The target is an MPN domain-containing protein from Betaproteobacteria.

Target sequence: MAALHLPARLRDRILTLAQKGYPEEVCGLLLGRQEADTVAVCDLHETRNVHPDRTADRFLIEPQDYLGAERAAVERGLQVVGVWHSHPDHPACPSATDLEFAWPGWSYPIVSVNSGVATELRSWRLDGEVFSEEEMFP

Starting antibody Fv, with heavy (HC) and light (LC) chains each numbered sequentially: VH: EVQLVQSGGDLVQPGGSLRLSCAVSGFTFEQHAMTWVRQAPGRGLEWVSLINQKGKTKYADSVKGRFTISRDNSKNTLYLQMNSLRVEDTAVYYCARAVKFSRDGGVLNYWGQGTLVTVSS VL: DIQMTQSPSALSASVGDRVTITCQASQDIGYYVNWYQQKPGKAPKLLIYDADNLHTGVPSRFSGGGSGTDFTFTISSLQPEDIATYYCHQHKGSPSTFGQGTKVELK

The predicted pose of the binder on its target:
Amino acid sequence: MAALHLPARLRDRILTLAQKGYPEEVCGLLLGRQEADTVAVCDLHETRNVHPDRTADRFLIEPQDYLGAERAAVERGLQVVGVWHSHPDHPACPSATDLEFAWPGWSYPIVSVNSGVATELRSWRLDGEVFSEEEMFP
Amino acid sequence: EVQLVQSGGDLVQPGGSLRLSCAVSGFTFEQHAMTWVRQAPGRGLEWVSLINQKGKTKYADSVKGRFTISRDNSKNTLYLQMNSLRVEDTAVYYCARAVKFSRDGGVLNYWGQGTLVTVSS
Amino acid sequence: DIQMTQSPSALSASVGDRVTITCQASQDIGYYVNWYQQKPGKAPKLLIYDADNLHTGVPSRFSGGGSGTDFTFTISSLQPEDIATYYCHQHKGSPSTFGQGTKVELK
Repeated sequence: MAALHLPARLRDRILTLAQKGYPEEVCGLLLGRQEADTVAVCDLHETRNVHPDRTADRFLIEPQDYLGAERAAVERGLQVVGVWHSHPDHPACPSATDLEFAWPGWSYPIVSVNSGVATELRSWRLDGEVFSEEEMFP
Repeated sequence: EVQLVQSGGDLVQPGGSLRLSCAVSGFTFEQHAMTWVRQAPGRGLEWVSLINQKGKTKYADSVKGRFTISRDNSKNTLYLQMNSLRVEDTAVYYCARAVKFSRDGGVLNYWGQGTLVTVSS
Repeated sequence: DIQMTQSPSALSASVGDRVTITCQASQDIGYYVNWYQQKPGKAPKLLIYDADNLHTGVPSRFSGGGSGTDFTFTISSLQPEDIATYYCHQHKGSPSTFGQGTKVELK
């Protein structure tokens, strides 16, 4: 069963970053380890903000952000294991665009920020052709 | 250490078939797009085909319908099946990892050593 | 298709010279251009990605710039090991396309 280990300090950083970015969509990369069905997050790698007006070739992450994160992860004995992003004034559910460009095996935490306040954090993983919600702990 | 090790190049007759292989190590193969790029003797580089992380494929018009890109994630191997080969397909074929987030070509940051395909009667 | 036109197609320069290669796209491609070095009998090697990002392990004498349709690649002080053919490559459009190459030789 898919699960995400997201330490409280990293969870709180995500919430803080998401609120500070409101009303803009913001994102970041997750650095950690894949441990069977569990993604264990060890650190965050900050990226440029993703604007809500992205087009049909919409990727949240540019190559320089990914290559920078991949290098940082390797230097620490980790790997890139996912992407978090915020949904200003929308639920913490993945969009059709998120699904289209989802990577197998990655965790996708989504934080809903309603009127500047983070109200919900849920995480998703690709399961065949659809996203399935994964448990987060602690 | 990243390695892309290619095999399968040969001399073939026009109309023939050939399968190229690219064995990958040093990164999580299934999480990355892969591409084929070719270079005719004395010529520049030409993109041939791409397969993304979800198995979706794209082809150059010059090879569409004749070439099939595929991947076997359990063997960390990329393939190019080439059918109905023509003299103008003569080239060194390179596999490469594409860091692809918005476009078909991506940033090609790891390359195989190349393998020569010669189509001649 | 988006055409990439490199200038010059060939050049000769001395060790220590500043070398500049330009690449022009047939339409606006933002910053989505890469530069590759290819030595005879070898695979291409990525030097610069997305206009001005230096790839890991690439010497700092290599640089890139530009956006839109006009891009530059510069070797600030040519070394003997920089003798190669250089290609620009756009990855904004489908298909991605390469310039015709610029052969750099010693005088």

All structures and outcomes here are computed rather than measured, so real binding may differ.

## HC Phe101Pro and HC Asn109Gly

The starting design serves as the current lead. In its CDR-H3, HC Phe101 rests against target Phe59, Ile61, Tyr66 and Trp103, while HC Asn109 grazes target Leu67.

Predicted affinity decreases sharply. The antibody shifts, leaving the proline against target Tyr66, Trp103 and Trp106 and the glycine without a stable partner. HC Lys54 also loses its hydrogen bonds to the target backbone. Proline restricts a backbone and glycine loosens it, so either could reshape the loop.

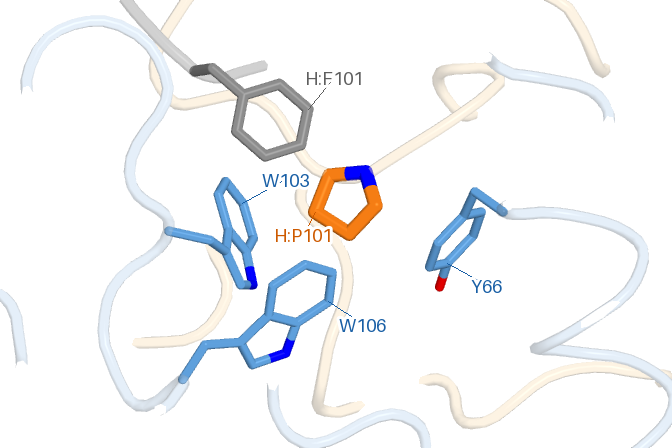
HC Phe101Pro near target Tyr66, Trp103 and Trp106 (blue), with the old side chain (gray) overlaid on the pose of the new (orange). Dashes in these pictures mark polar contacts in a single prediction; the text goes by what most predictions agree on, which may be fewer bonds.

## HC Phe101Arg and LC Tyr31Asn

This variant puts a charge at the same hydrophobic contact and replaces LC Tyr31, which hydrogen-bonds to target Arg48.

Predicted affinity is essentially unchanged. The arginine lies along target Glu62 and Pro63 and forms a salt bridge with Glu62, while the asparagine makes no lasting contact. The new charge pair may offset the lost interactions, but the current lead stays.

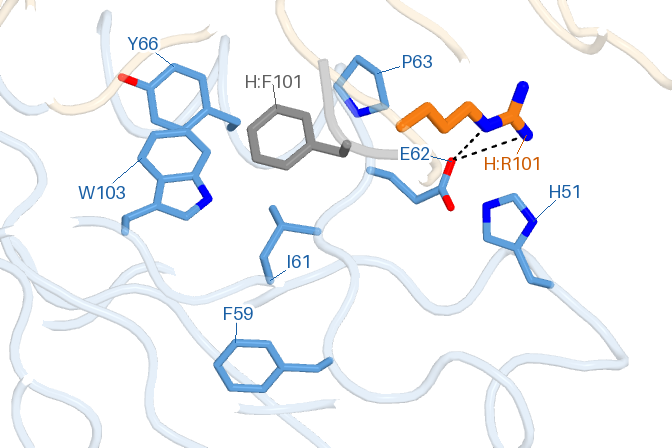
HC Phe101Arg among target Phe59, Ile61, Glu62, Pro63, Tyr66 and Trp103.

## HC Glu30Met and HC Gln53His

HC Glu30 in CDR-H1 just reaches target Pro104, and HC Gln53 in CDR-H2 sits against target Trp103 and Pro104.

The calculation strongly disfavors the pair. Methionine covers Pro104, and histidine keeps the Trp103 contact while hydrogen-bonding to the backbone of target Ala102. HC Lys54 loses its bond to the backbone of target Glu100, but the contacts do not explain so large a decline.

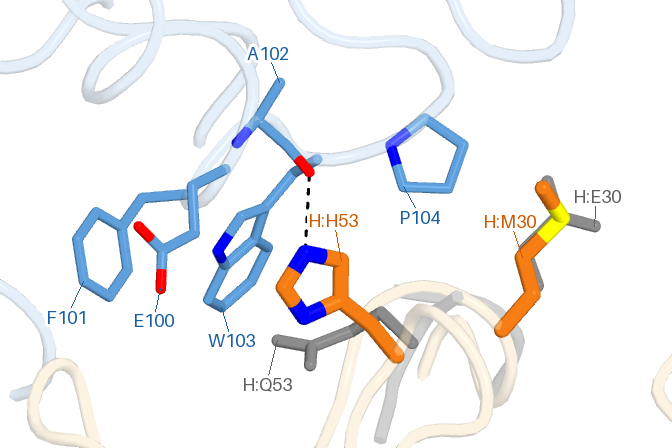
HC Gln53His and HC Glu30Met beside target Ala102, Trp103 and Pro104.

## HC Val107Leu and LC Asp50Phe

HC Val107 touches target Pro63, and LC Asp50 in CDR-L2 lies near target Glu62, another negative charge.

Predicted affinity decreases greatly, and the antibody can no longer be placed reliably. Although a possible repulsion is removed, both replacements are larger and may crowd the start of the target helix at Pro63.

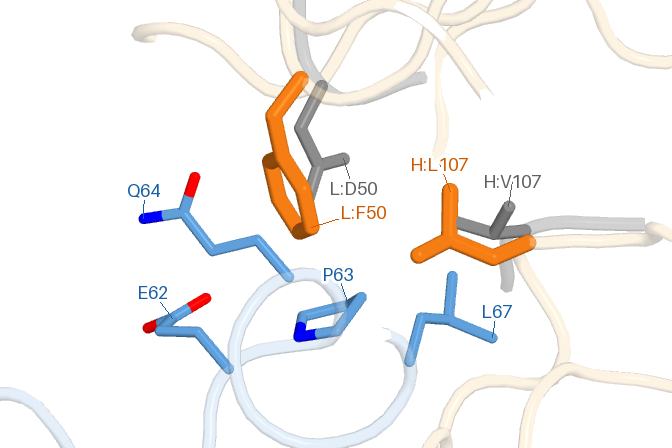
LC Asp50Phe and HC Val107Leu overlaid on the earlier pose, with target Glu62, Pro63, Gln64 and Leu67.

## HC Gln53Leu and HC Ser102Tyr

Here HC Gln53, next to target Trp103 and Pro104, loses its amide. HC Ser102, which brushes target Asp57, gains an aromatic ring.

This variant is heavily disfavored by the calculation and has no dependable binding geometry. Lost polarity or added bulk in CDR-H3 could be responsible, but the two cannot be separated.

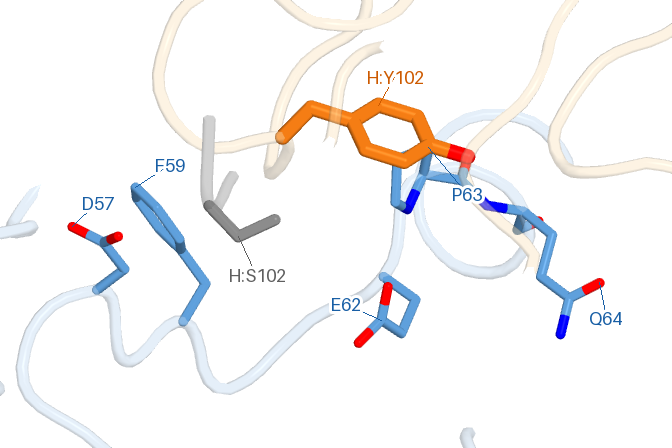
HC Ser102Tyr overlaid on the earlier pose, with target Asp57, Phe59 and Glu62.

## HC Arg97Lys and LC Asn53Leu

HC Arg97 forms a salt bridge with target Glu70, and LC Asn53 hydrogen-bonds to Gln64 in the same helical stretch of the target.

Predicted affinity decreases. Lysine does not hold the bridge, and leucine touches Gln64 without a hydrogen bond. The antibody moves, taking HC His32 away from target Tyr66 and Trp103. Lysine keeps the charge but may lack the reach and geometry of arginine.

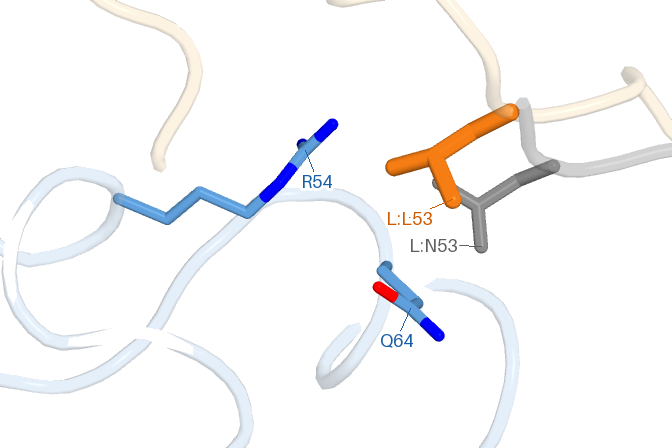
LC Asn53Leu with target Arg54 and Gln64.

## HC Val99His and LC Tyr49Phe

HC Val99 nestles among target Pro63, Tyr66 and Leu67. The framework residue LC Tyr49 meets target Gln64 and Leu67.

A large decrease in predicted affinity follows, with no well-defined complex. Histidine is plausibly too big and polar for the hydrophobic patch that valine occupies, though the missing tyrosine hydroxyl may also matter.

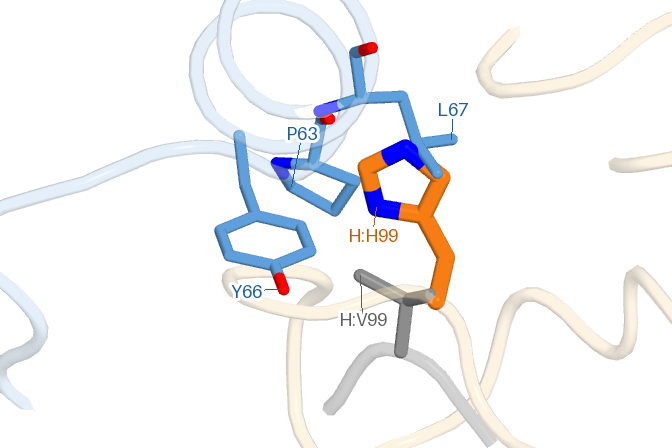
HC Val99His overlaid on the earlier pose, with target Pro63, Tyr66 and Leu67.

## HC Gln31Asn and HC His32Phe

In CDR-H1, HC Gln31 skims target Val80, Trp103, Pro104 and Trp106. HC His32 leans on target Tyr66 and Trp103 and hydrogen-bonds to Tyr66.

The calculation strongly disfavors these mutations and leaves the placement uncertain. Phenylalanine retains a ring but cannot make histidine's hydrogen bond, a likely cost alongside any effect of shortening its neighbor.

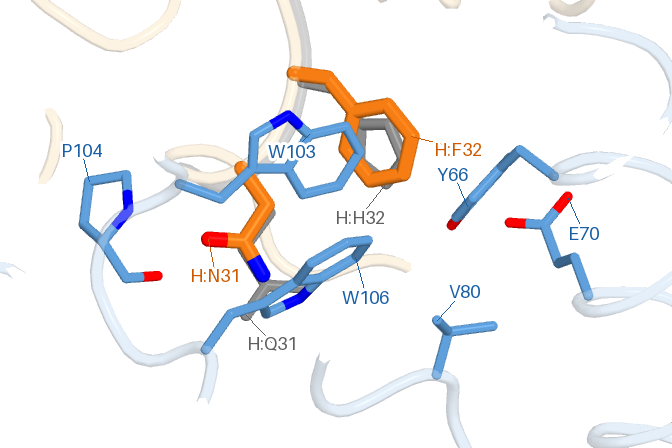
HC His32Phe and HC Gln31Asn near target Tyr66, Val80, Trp103 and Trp106.

## HC Gln53Arg and LC Asp50Leu

HC Gln53, against target Trp103 and Pro104, becomes long and positive. LC Asp50, near target Glu62, becomes hydrophobic.

Predicted affinity decreases steeply, and no trustworthy pose emerges. Histidine, leucine and arginine at HC 53 have all appeared in strongly disfavored variants. That suggests a particular fit for glutamine, although each came with a second mutation.

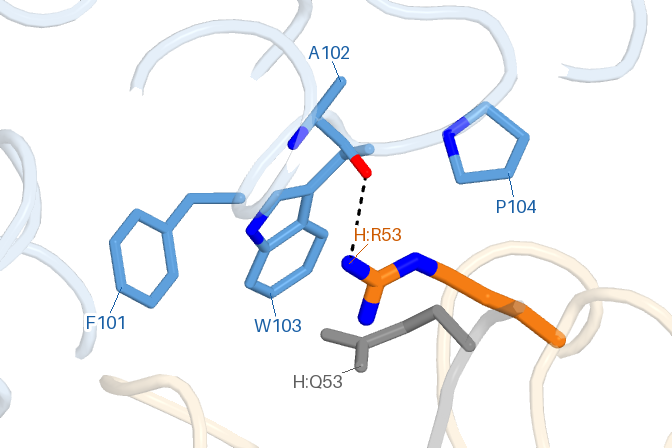
HC Gln53Arg with target Phe101, Ala102, Trp103 and Pro104.

## HC Arg103Asp and LC Tyr32Arg

HC Arg103 has no persistent partner on the target. LC Tyr32 in CDR-L1 lies against target Glu62 and hydrogen-bonds to it.

Predicted affinity increases, and this variant becomes the current lead. LC Arg32 forms a salt bridge with Glu62, and LC Tyr49 gains contact with target Pro63. HC Asp103 ends up near the like charge of target Glu100, so the bridge seems the likelier source of the gain, though neither mutation is tested alone.

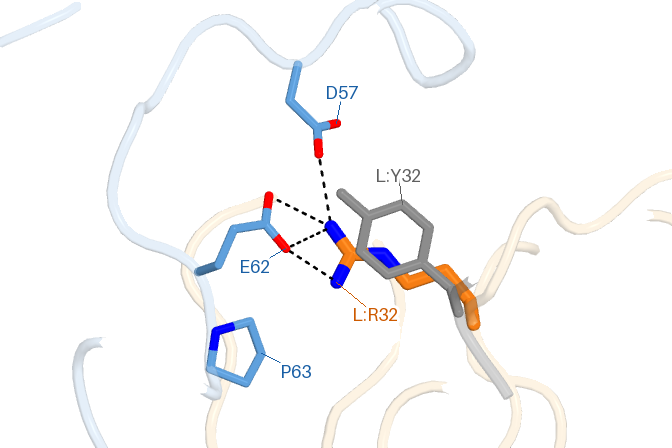
LC Tyr32Arg with target Asp57, Glu62 and Pro63.

## LC Asp50Gly and LC Lys92Met

LC Asp50 still sits near target Glu62, whereas LC Lys92 in CDR-L3 makes no regular contact.

The variant is disfavored by the calculation. Glycine only grazes target Gln64, and methionine finds no partner. Despite some new HC contacts, LC Tyr31 and LC Asn53 lose hydrogen bonds to target Glu62 and Gln64, respectively. Aspartate may help position these neighbors, which would also fit the results with phenylalanine and leucine.

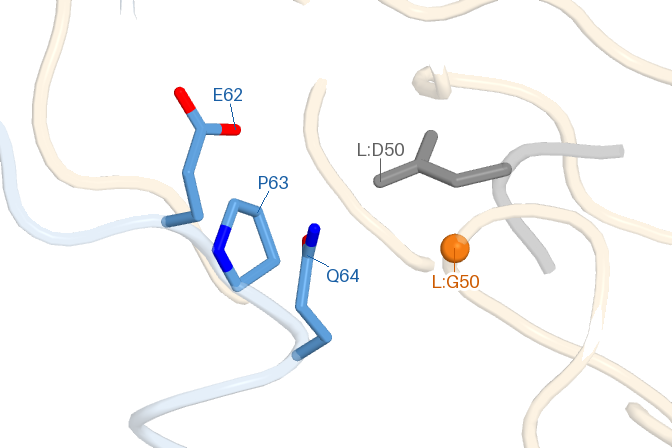
LC Asp50Gly beside target Glu62, Pro63 and Gln64.

## HC Tyr110Arg and LC Asn53Gln

HC Tyr110 lightly touches target Glu70. LC Asn53 rests on target Gln64 and hydrogen-bonds to it.

Together the mutations decrease predicted affinity. Arginine forms no stable bridge to Glu70, while glutamine preserves both interactions with Gln64. The contacts offer no clear reason for the loss.

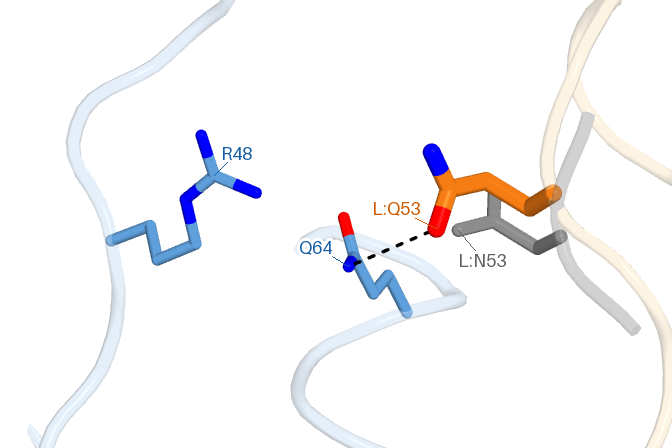
LC Asn53Gln with target Arg48 and Gln64.

## HC Thr28Ile and HC Phe101Leu

HC Thr28 makes marginal contact with target Gln79. In the current lead, HC Phe101 lies against target Ile61, Tyr66 and Trp103.

The calculation shows no real preference, and neither mutation is kept. Isoleucine settles against Gln79, while leucine retains phenylalanine's partners and adds target Glu62 and Pro63. An aromatic ring therefore seems dispensable at HC 101.

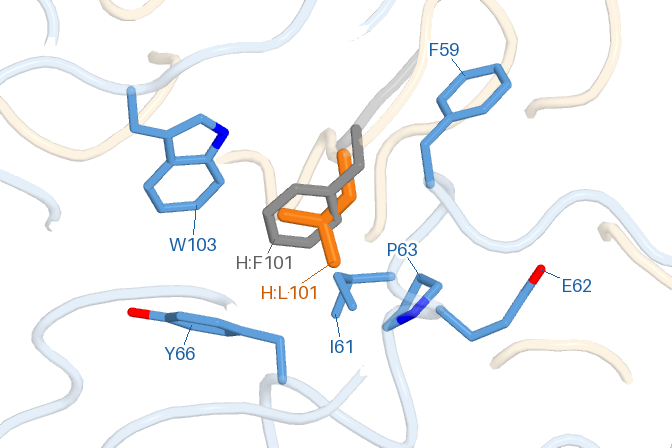
HC Phe101Leu among target Ile61, Glu62, Pro63, Tyr66 and Trp103.

## HC Lys54Arg and LC His91Arg

HC Lys54 in CDR-H2 hydrogen-bonds to the backbone of target Leu99 and Glu100. LC His91 in CDR-L3 has no consistent contact.

This variant is favored by the calculation and becomes the current lead. HC Arg54 keeps the backbone bonds, lies against target Pro104 and Leu126, and forms a salt bridge with target Glu129. LC Arg91 pairs with target Glu62 and touches Pro63, while HC Asp103 is no longer close to target Glu100. Arginine's reach toward acidic groups probably helps, although the share of each mutation is unknown.

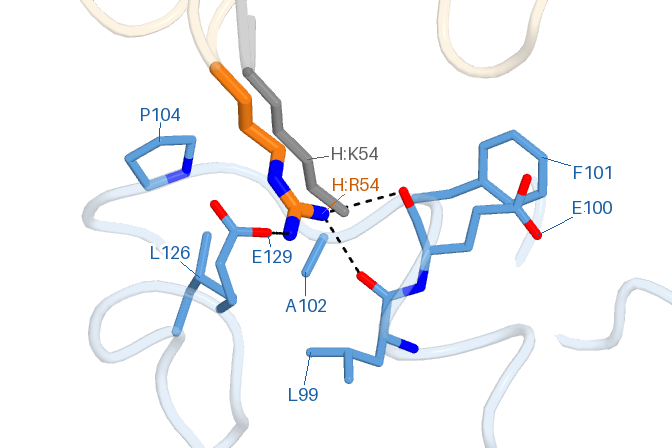
HC Lys54Arg with target Leu99, Glu100, Pro104, Leu126 and Glu129.

## HC Thr28Ile and HC Ser102Gly

Both positions are peripheral: HC Thr28 brushes target Gln79, and HC Ser102 now just reaches target Phe101.

Predicted affinity holds about level, so the current lead is retained. Isoleucine again meets Gln79, glycine stays in glancing contact, and LC Tyr31 picks up target Asp53. Extra packing at the rim appears to add little.

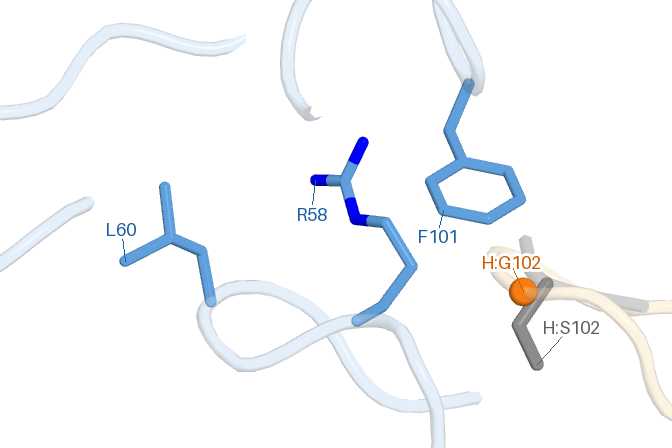
HC Ser102Gly near target Arg58, Leu60 and Phe101.

## What the predictions favor

The best design carries HC Lys54Arg, HC Arg103Asp, LC Tyr32Arg and LC His91Arg, and the calculation strongly favors it over the start.

Final sequences: VH: EVQLVQSGGDLVQPGGSLRLSCAVSGFTFEQHAMTWVRQAPGRGLEWVSLINQRGKTKYADSVKGRFTISRDNSKNTLYLQMNSLRVEDTAVYYCARAVKFSDDGGVLNYWGQGTLVTVSS VL: DIQMTQSPSALSASVGDRVTITCQASQDIGYRVNWYQQKPGKAPKLLIYDADNLHTGVPSRFSGGGSGTDFTFTISSLQPEDIATYYCHQRKGSPSTFGQGTKVELK

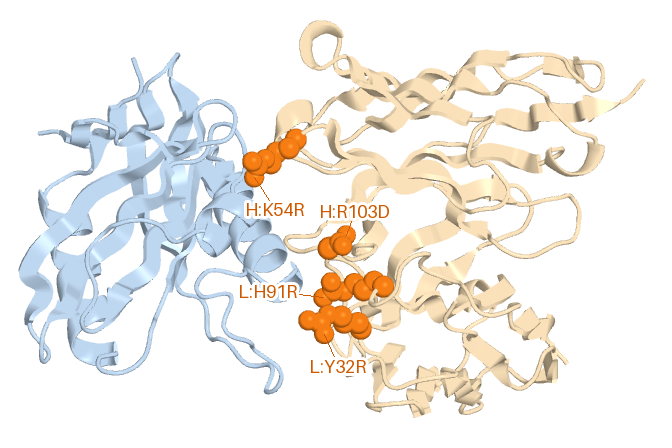
The final complex, with the target pale blue, the antibody pale orange and the mutated side chains as orange spheres.

The predictions favor arginines that reach the target's acidic residues. In the confidently modelled final complex, LC Arg32 and LC Arg91 share target Glu62, and LC Arg32 also reaches target Asp53. HC Arg54 pairs with target Glu129, and HC Arg97 with target Glu70.

These bridges accompany a hydrophobic core on target Pro63, Tyr66 and Trp103. It appears suited to compact valines at HC 99 and 107, a hydrogen-bonding histidine at HC 32, and glutamines at HC 31 and 53. HC 101 accepts phenylalanine, leucine or even arginine. LC Tyr49 and LC Asn53 cover target Gln64.

Because the mutations come in pairs, the cautions are tentative. The predictions argue against proline at HC 101, larger residues in place of the two valines, and giving up established polar contacts. They also favor keeping LC Asp50, despite the like charge beside it.